# Designing a minibinder against FliT

Holding a helical protein surface means covering greasy side chains while accommodating the charged ones between them. The site on flagellar protein FliT from Pseudomonadaceae poses this problem, with leucines, valines and aromatic rings lying among arginines and acidic residues. All structures and binding effects described here are computed, not measured.

FliT sequence: MSQTMLKQIEETREALVSAFESQDWEAVGRLDLQCREQVNVAMLDCGDIEEGLRAQLEALIEVYRQLTESCARQRDEVAAELSQIVRASQGAKVYQLFG

Starting binder, 90 residues: MDREEILRLQLELVARYYVLYKPAGVTDPDGGAELEEALVDALADLRRAEGDDSDASEVVDAFMARWPDSDFDPIDAEEWREILRRALER

This is the structural model for those sequences.
Amino acid sequence: MSQTMLKQIEETREALVSAFESQDWEAVGRLDLQCREQVNVAMLDCGDIEEGLRAQLEALIEVYRQLTESCARQRDEVAAELSQIVRASQGAKVYQLFG
Amino acid sequence: MDREEILRLQLELVARYYVLYKPAGVTDPDGGAELEEALVDALADLRRAEGDDSDASEVVDAFMARWPDSDFDPIDAEEWREILRRALER
Repeated sequence: MSQTMLKQIEETREALVSAFESQDWEAVGRLDLQCREQVNVAMLDCGDIEEGLRAQLEALIEVYRQLTESCARQRDEVAAELSQIVRASQGAKVYQLFG
Repeated sequence: MDREEILRLQLELVARYYVLYKPAGVTDPDGGAELEEALVDALADLRRAEGDDSDASEVVDAFMARWPDSDFDPIDAEEWREILRRALER
């Protein structure tokens, strides 16, 4: 069971990276929620897997660091383009795409 | 044993979820309230593991000091005080 939980977290992390690279923000949101649930379950019974869980948490933190930085950069680029469009027309649903 | 360290990593991970969605104005219909609750729970769990006498404010301050200046601002101090207050009630 405990090794299965670590494998699930690893697979979810890999899927999250893949969704991010494809700019599939809906999938990023779903996988984020899935990842939080899997980590919560692992935290309840982590005695024999503490080193493995630590490694997965550190890897996840780095993924989310990169995701946050990339979203900020992409948001700034979209906001600059969108501000020109908003002056001429109604604005797009930029924030909902990241939700 | 490194239970306290694992709880600190969990707190950092949840805070990074929160920074991604809450301060940037991104709203996950299922995630906004759940992310705040998850942050409150993670802080409460860490404080409980450190003992009842631990100063949760010092834990938050130490955590915030590790948060570098980034493209996203950290959770502001007013929000941290509210989250801390809720964690103390748990």

The starting binder meets FliT mainly through its first helix. Each trial makes replacements in the template, the best design so far, and is compared with it. Target residues carry the label FliT, and all others belong to the binder.

## Trial 1: Y17->M and L20->F

In helix 1, Y17 rests against FliT R36 and Y64, and L20 against FliT Y64 and L67. The replacements render the binder far more potent in the prediction, and it becomes the template.

The pose shifts. Both positions keep their partners, while M17 adds FliT C35 and F20 adds FliT V28 and C71. E34 also forms a salt bridge with FliT R36. The ring probably fills this hydrophobic patch better, though neither replacement is tested alone.

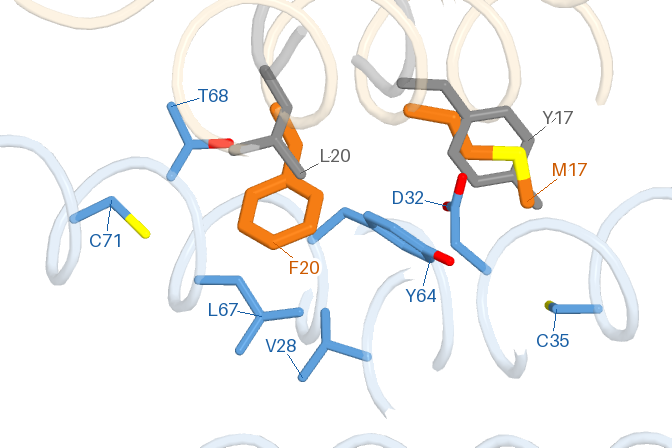
L20->F and Y17->M near FliT V28, C35, Y64, L67 and C71, with old side chains gray, new ones orange and target residues blue. Throughout, dashed lines are the polar contacts of just the one model drawn; the text follows the consensus of the predictions, so the two can differ.

## Trial 2: I6->L and G32->R

I6 in helix 1 touches FliT M43 and R54, while G32 in helix 2 has no stable partner. The predicted consequence is preserved binding, and the template stays.

L6 additionally reaches FliT E50 and L53, R32 finds no partner, and the E34 salt bridge disappears. Gains and losses may cancel.

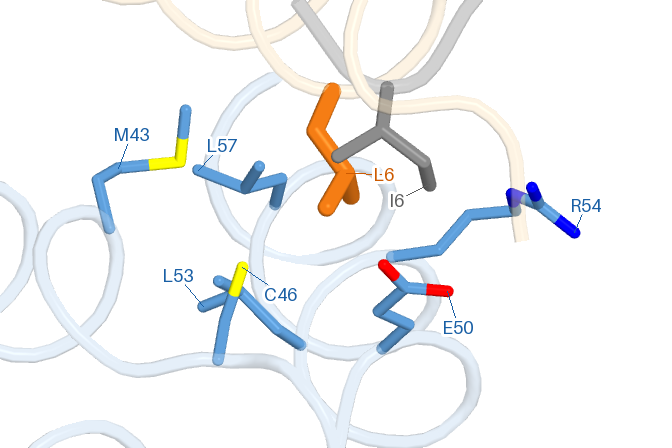
I6->L beside FliT M43, E50, L53 and R54.

## Trial 3: M17->Q and L35->V

M17 contacts FliT C35, R36 and Y64, and L35 in helix 2 leans on FliT R36. Predicted affinity improves over the template, so both replacements are carried forward.

Q17 gives up FliT C35 but hydrogen-bonds to FliT R36, and V35 keeps the leucine's contact. An amide plausibly suits this spot because it can both pack and accept a bond from arginine.

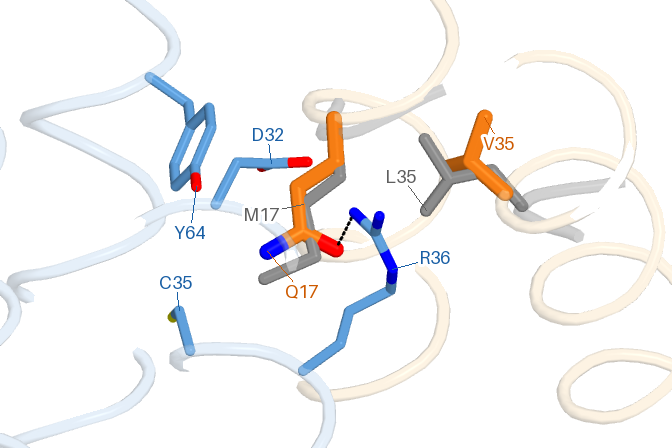
M17->Q and L35->V around FliT C35, R36 and Y64.

## Trial 4: L13->F and E34->K

L13, midway along helix 1, nestles against FliT L60, I61 and Y64. E34 in helix 2 touches FliT L33 and pairs with FliT R36. The replacements render the binder far less potent in the model and are dropped.

No reliable pose emerges. The ring may be too bulky, and lysine could repel FliT R36.

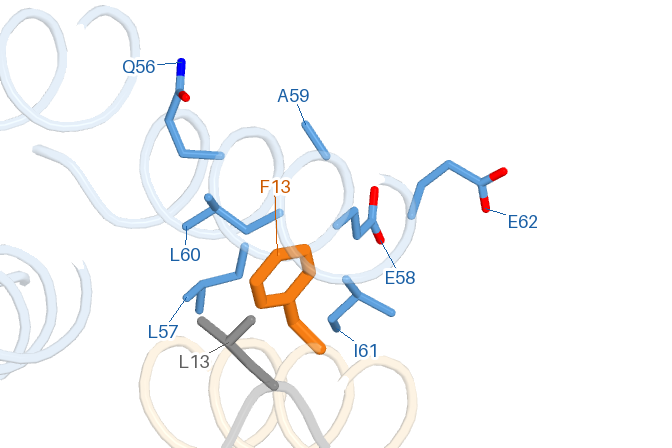
Overlay of L13->F with FliT L57, L60 and I61.

## Trial 5: L9->I and E12->Q

In helix 1, L9 lies against FliT R54, L57 and E58, and E12 against FliT I61. The computed consequence is weakened binding, and the template stays.

The pose shifts, leaving neither new residue in stable contact. Isoleucine branches close to the backbone and may fit poorly, but E12->Q could also be responsible.

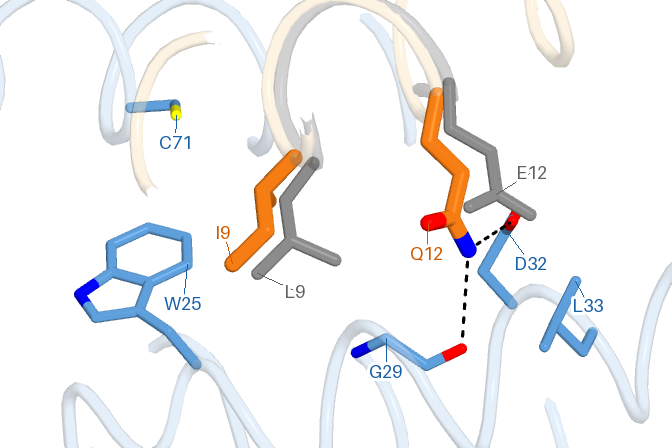
Overlay of L9->I and E12->Q with FliT W25, G29, D32 and L33.

## Trial 6: D2->M and Y21->F

Toward opposite ends of helix 1, D2 grazes FliT E50 and Y21 grazes FliT D32. Predicted affinity is retained, and the template is unchanged.

M2 settles against FliT E50, and F21 against FliT G29 and D32. Greasy contacts with acidic side chains probably offer little.

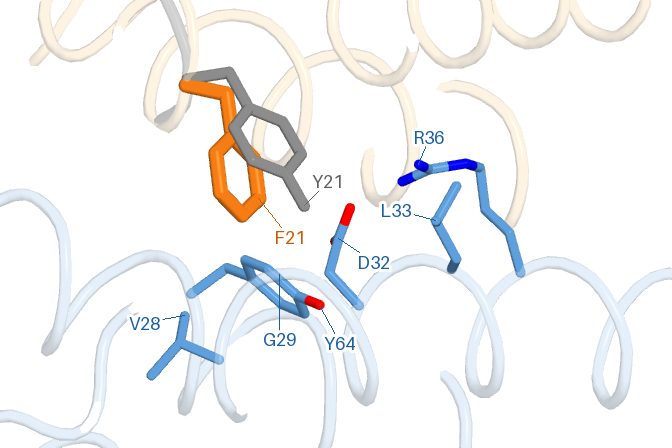
Y21->F beside FliT G29 and D32.

## Trial 7: P23->V, E34->S and W67->Y

P23, late in helix 1, only brushes FliT R75. E34 contacts FliT L33 and R36, and loop residue W67 has no lasting partner. The replacements render the binder more potent in the prediction, and all are carried forward.

V23 sits against FliT T68, C71 and A72, although F20 loses FliT C71. S34 gives up the salt bridge, and Y67 stays off the interface. The valine's added packing is the likeliest contributor, but it is not isolated.

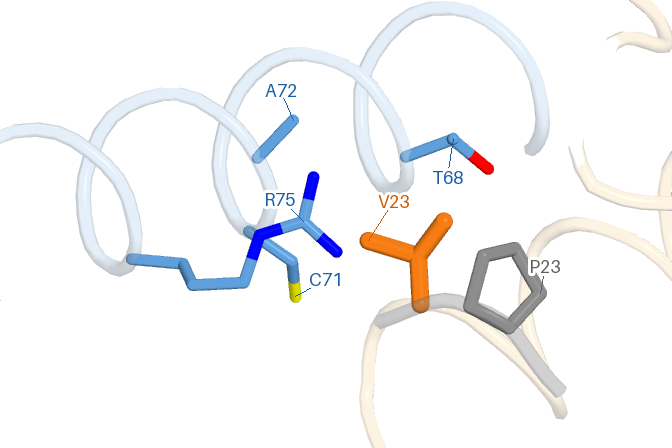
P23->V near FliT T68, C71, A72 and R75.

## Trial 8: R16->D and V35->E

R16 in helix 1 lies near the like charge of FliT R65, and V35 rests on FliT R36. The expected consequence is weakened binding, so both replacements are dropped.

Neither acid forms a salt bridge, and both only skim the target. Lost packing seems to outweigh any benefit from complementary charge.

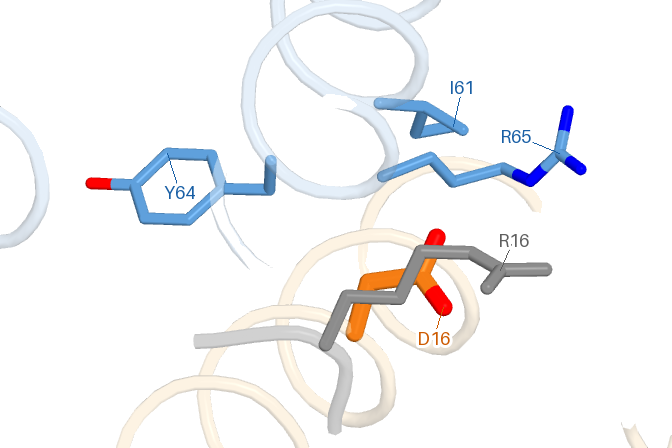
R16->D near FliT I61, Y64 and R65.

## Trial 9: L7->V and L9->W

L7 in helix 1 touches FliT M43, and L9 touches FliT R54, L57 and E58. Modelled affinity holds level with the template, which stays.

W9 keeps these partners and adds FliT I61, while V7 nearly loses FliT M43. Position 9 evidently has room for a large ring, though any gain may be offset at position 7.

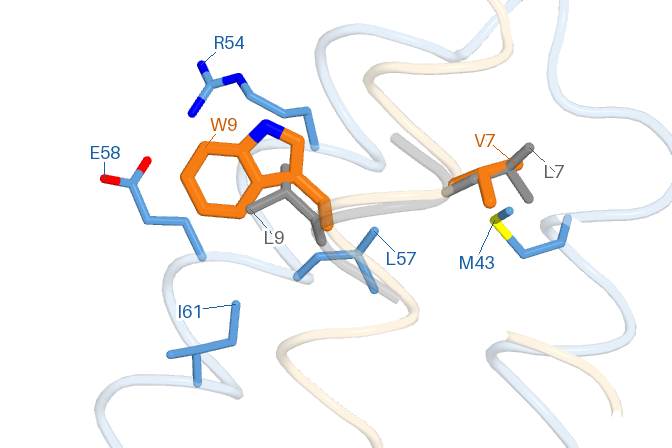
L9->W and L7->V against FliT M43, R54, L57, E58 and I61.

## Trial 10: E12->D and L13->M

E12 contacts FliT I61, and L13 contacts FliT L60, I61 and Y64. The replacements render the binder less potent in the model and are not kept.

D12 still touches FliT I61, while M13 trades that residue for FliT R36, V39 and L57. The contacts do not clearly explain the decline.

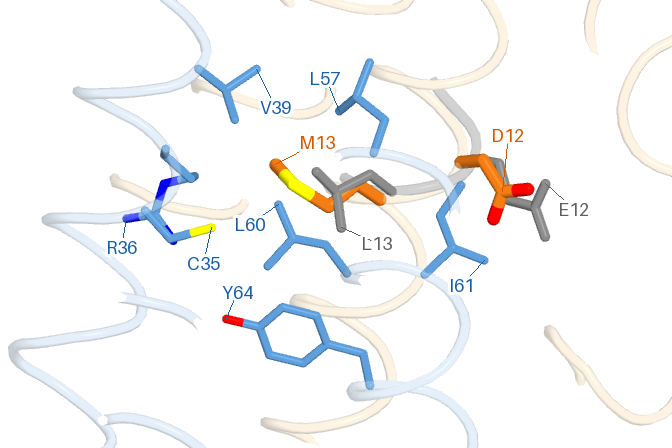
L13->M and E12->D among FliT R36, V39, L57, L60, I61 and Y64.

## Trial 11: F20->Y and G31->A

F20 sits against FliT V28, Y64 and L67, while G31 in helix 2 has no stable contact. The predicted consequence is strengthened binding, giving a new template.

Y20 keeps these partners and regains FliT C71, which A24 loses. A31 only brushes FliT R36. The longer ring side chain may fill the patch better, or alanine may steady helix 2.

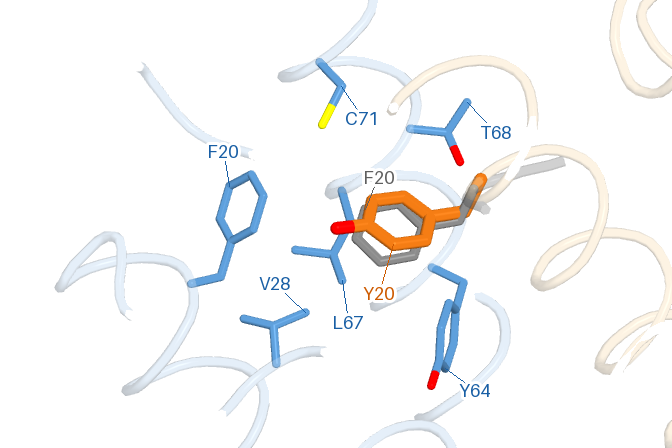
F20->Y among FliT V28, Y64, L67 and C71.

## Trial 12: Y20->H, A31->M and S34->A

Y20 spans FliT V28, Y64, L67 and C71. A31 grazes FliT R36, and S34 now hydrogen-bonds to it. Predicted affinity falls below that of the template, which stays.

H20 bonds to FliT D32 but loses FliT V28 and C71. M31 reaches FliT D32 and L33, and A34 cannot make the serine's bond. Q10 also switches its hydrogen bond from FliT N40 to FliT R36. A smaller, more polar ring probably covers the patch less well, though the blame may be shared.

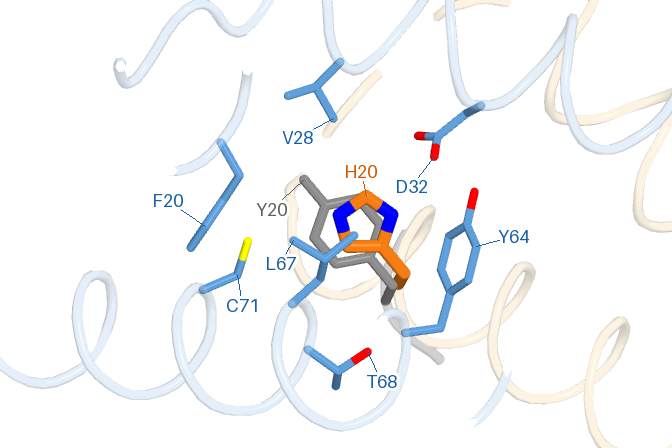
Y20->H near FliT V28, D32, Y64, L67 and C71.

## Trial 13: Q17->L and A38->E

Q17 hydrogen-bonds to FliT R36 and touches FliT Y64, while A38 in helix 2 skims FliT R36. The replacements render the binder far less potent in the prediction and are dropped.

The binder docks differently, with L17 against FliT I61, Y64 and R65, and E38 grazing FliT T68. The missing hydrogen bond is unlikely to be the whole cause, since M17 also lacks it. Leucine's branched shape or the added charge may contribute.

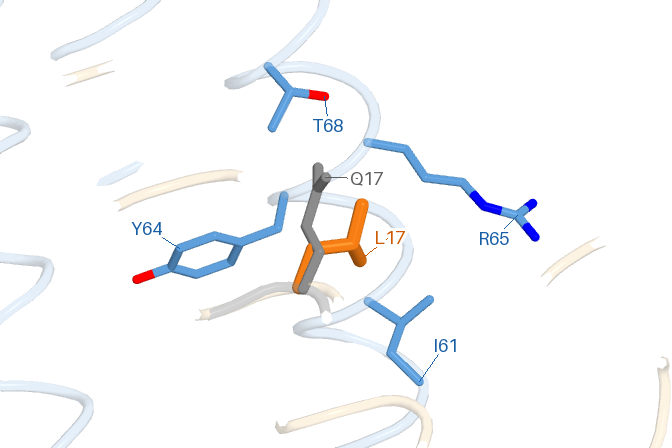
Overlay of Q17->L with FliT I61, Y64, R65 and T68.

## Trial 14: L13->F and V26->Q

L13 rests on FliT L60, I61 and Y64, while loop residue V26 has no regular partner. The computed consequence is greatly weakened binding, and the template stays.

Again the model finds no trustworthy pose. L13->F is shared with trial 4, which suggests that a rigid ring does not fit here.

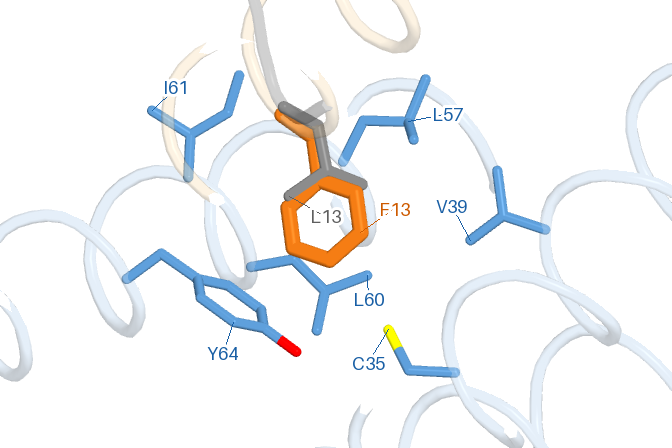
Overlay of L13->F with FliT V39, L57, L60, I61 and Y64.

## Trial 15: L9->M and Y20->L

L9 touches FliT R54, L57 and E58, and Y20 touches FliT V28, Y64, L67 and C71. Expected affinity is diminished versus the template, so neither replacement is kept.

M9 keeps the same partners, but L20 falls short of FliT V28. Thinner coverage at position 20 is the likelier cause.

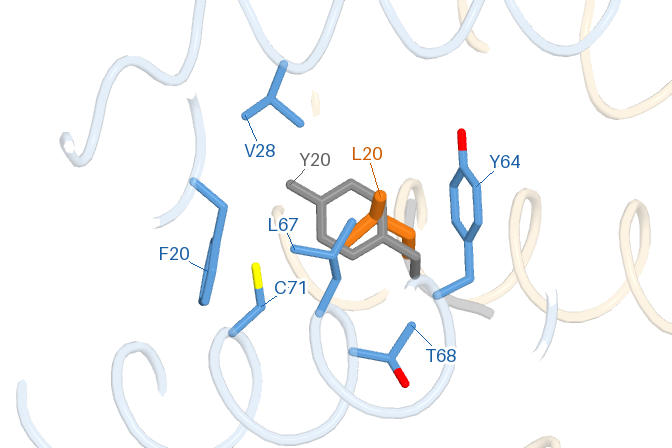
Y20->L near FliT V28, Y64, L67 and C71.

## Trial 16: L9->E and V35->L

L9 lies against FliT R54, L57 and E58, and V35 against FliT R36. The replacements render the binder far less potent in the model and are dropped.

In a different pose, E9 only brushes FliT W25 and L35 has no stable partner. Earlier templates tolerate L35, so the likely problem is a carboxylate placed against FliT L57 and E58.

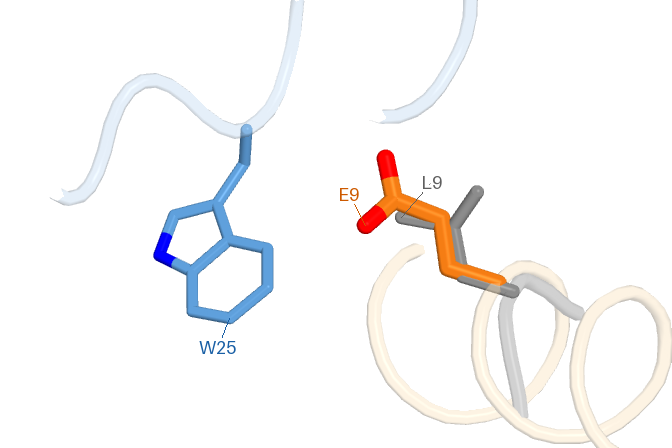
Overlay of L9->E with FliT W25.

## Trial 17: L13->M and Y20->M

L13 contacts FliT L60, I61 and Y64, and Y20 contacts FliT V28, Y64, L67 and C71. The predicted consequence is preserved binding, and the template stays.

M13 trades FliT I61 for FliT C35, R36 and V39. M20 trades FliT V28 and C71 for FliT W25 and T68. These flexible chains seem to find compensating contacts, which hints that E12->D contributes to the decline in trial 10.

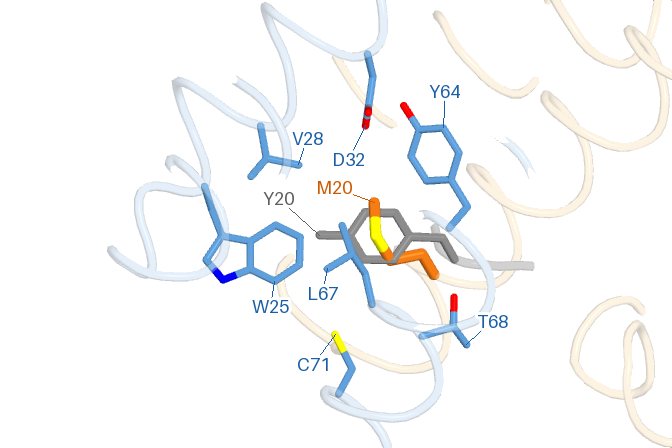
Y20->M among FliT W25, V28, Y64, L67, T68 and C71.

## The resulting design

The best design comes from trial 11 and carries Y17->Q, L20->Y, P23->V, G31->A, E34->S, L35->V and W67->Y. It is predicted to bind far better than the starting binder, with a confidently modelled interface.

Final sequence: MDREEILRLQLELVARQYVYYKVAGVTDPDAGASVEEALVDALADLRRAEGDDSDASEVVDAFMARYPDSDFDPIDAEEWREILRRALER

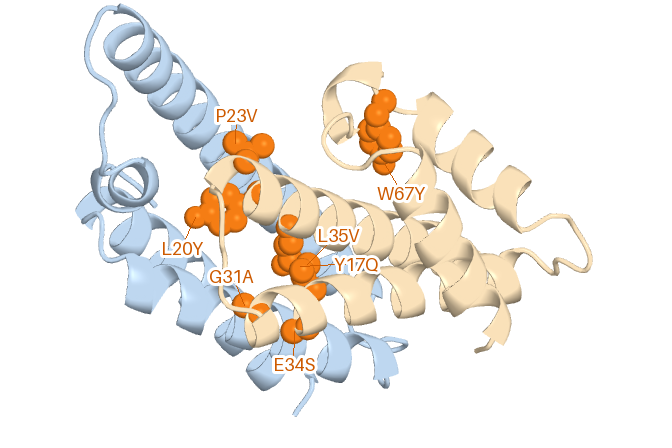
The final complex, with FliT pale blue, the binder pale orange and side chains that differ from the start as orange spheres.

## What FliT wants from a binder

The predictions favor a hydrophobic stripe along helix 1: I6 on FliT M43, L9 on FliT L57, and L13 against FliT L60, I61 and Y64. Position 20 does best with a large aromatic side chain spanning FliT V28, Y64, L67 and C71, although methionine holds level alongside M13. V23 extends the stripe to FliT T68, C71 and A72.

Beside the stripe, the favored design uses neutral hydrogen-bonding groups: Q17 and S34 to FliT R36, Q10 to FliT N40, and Y21 to FliT D32. V35 rests on FliT R36, and E5 forms a salt bridge with FliT R54.

The predictions argue most strongly against phenylalanine at 13, glutamate at 9, and leucine at 17 combined with glutamate at 38. Variants with histidine or leucine at 20, isoleucine at 9, or acids at 16 and 35 also lose ground. Because replacements always come in groups, these preferences for individual positions remain inferences.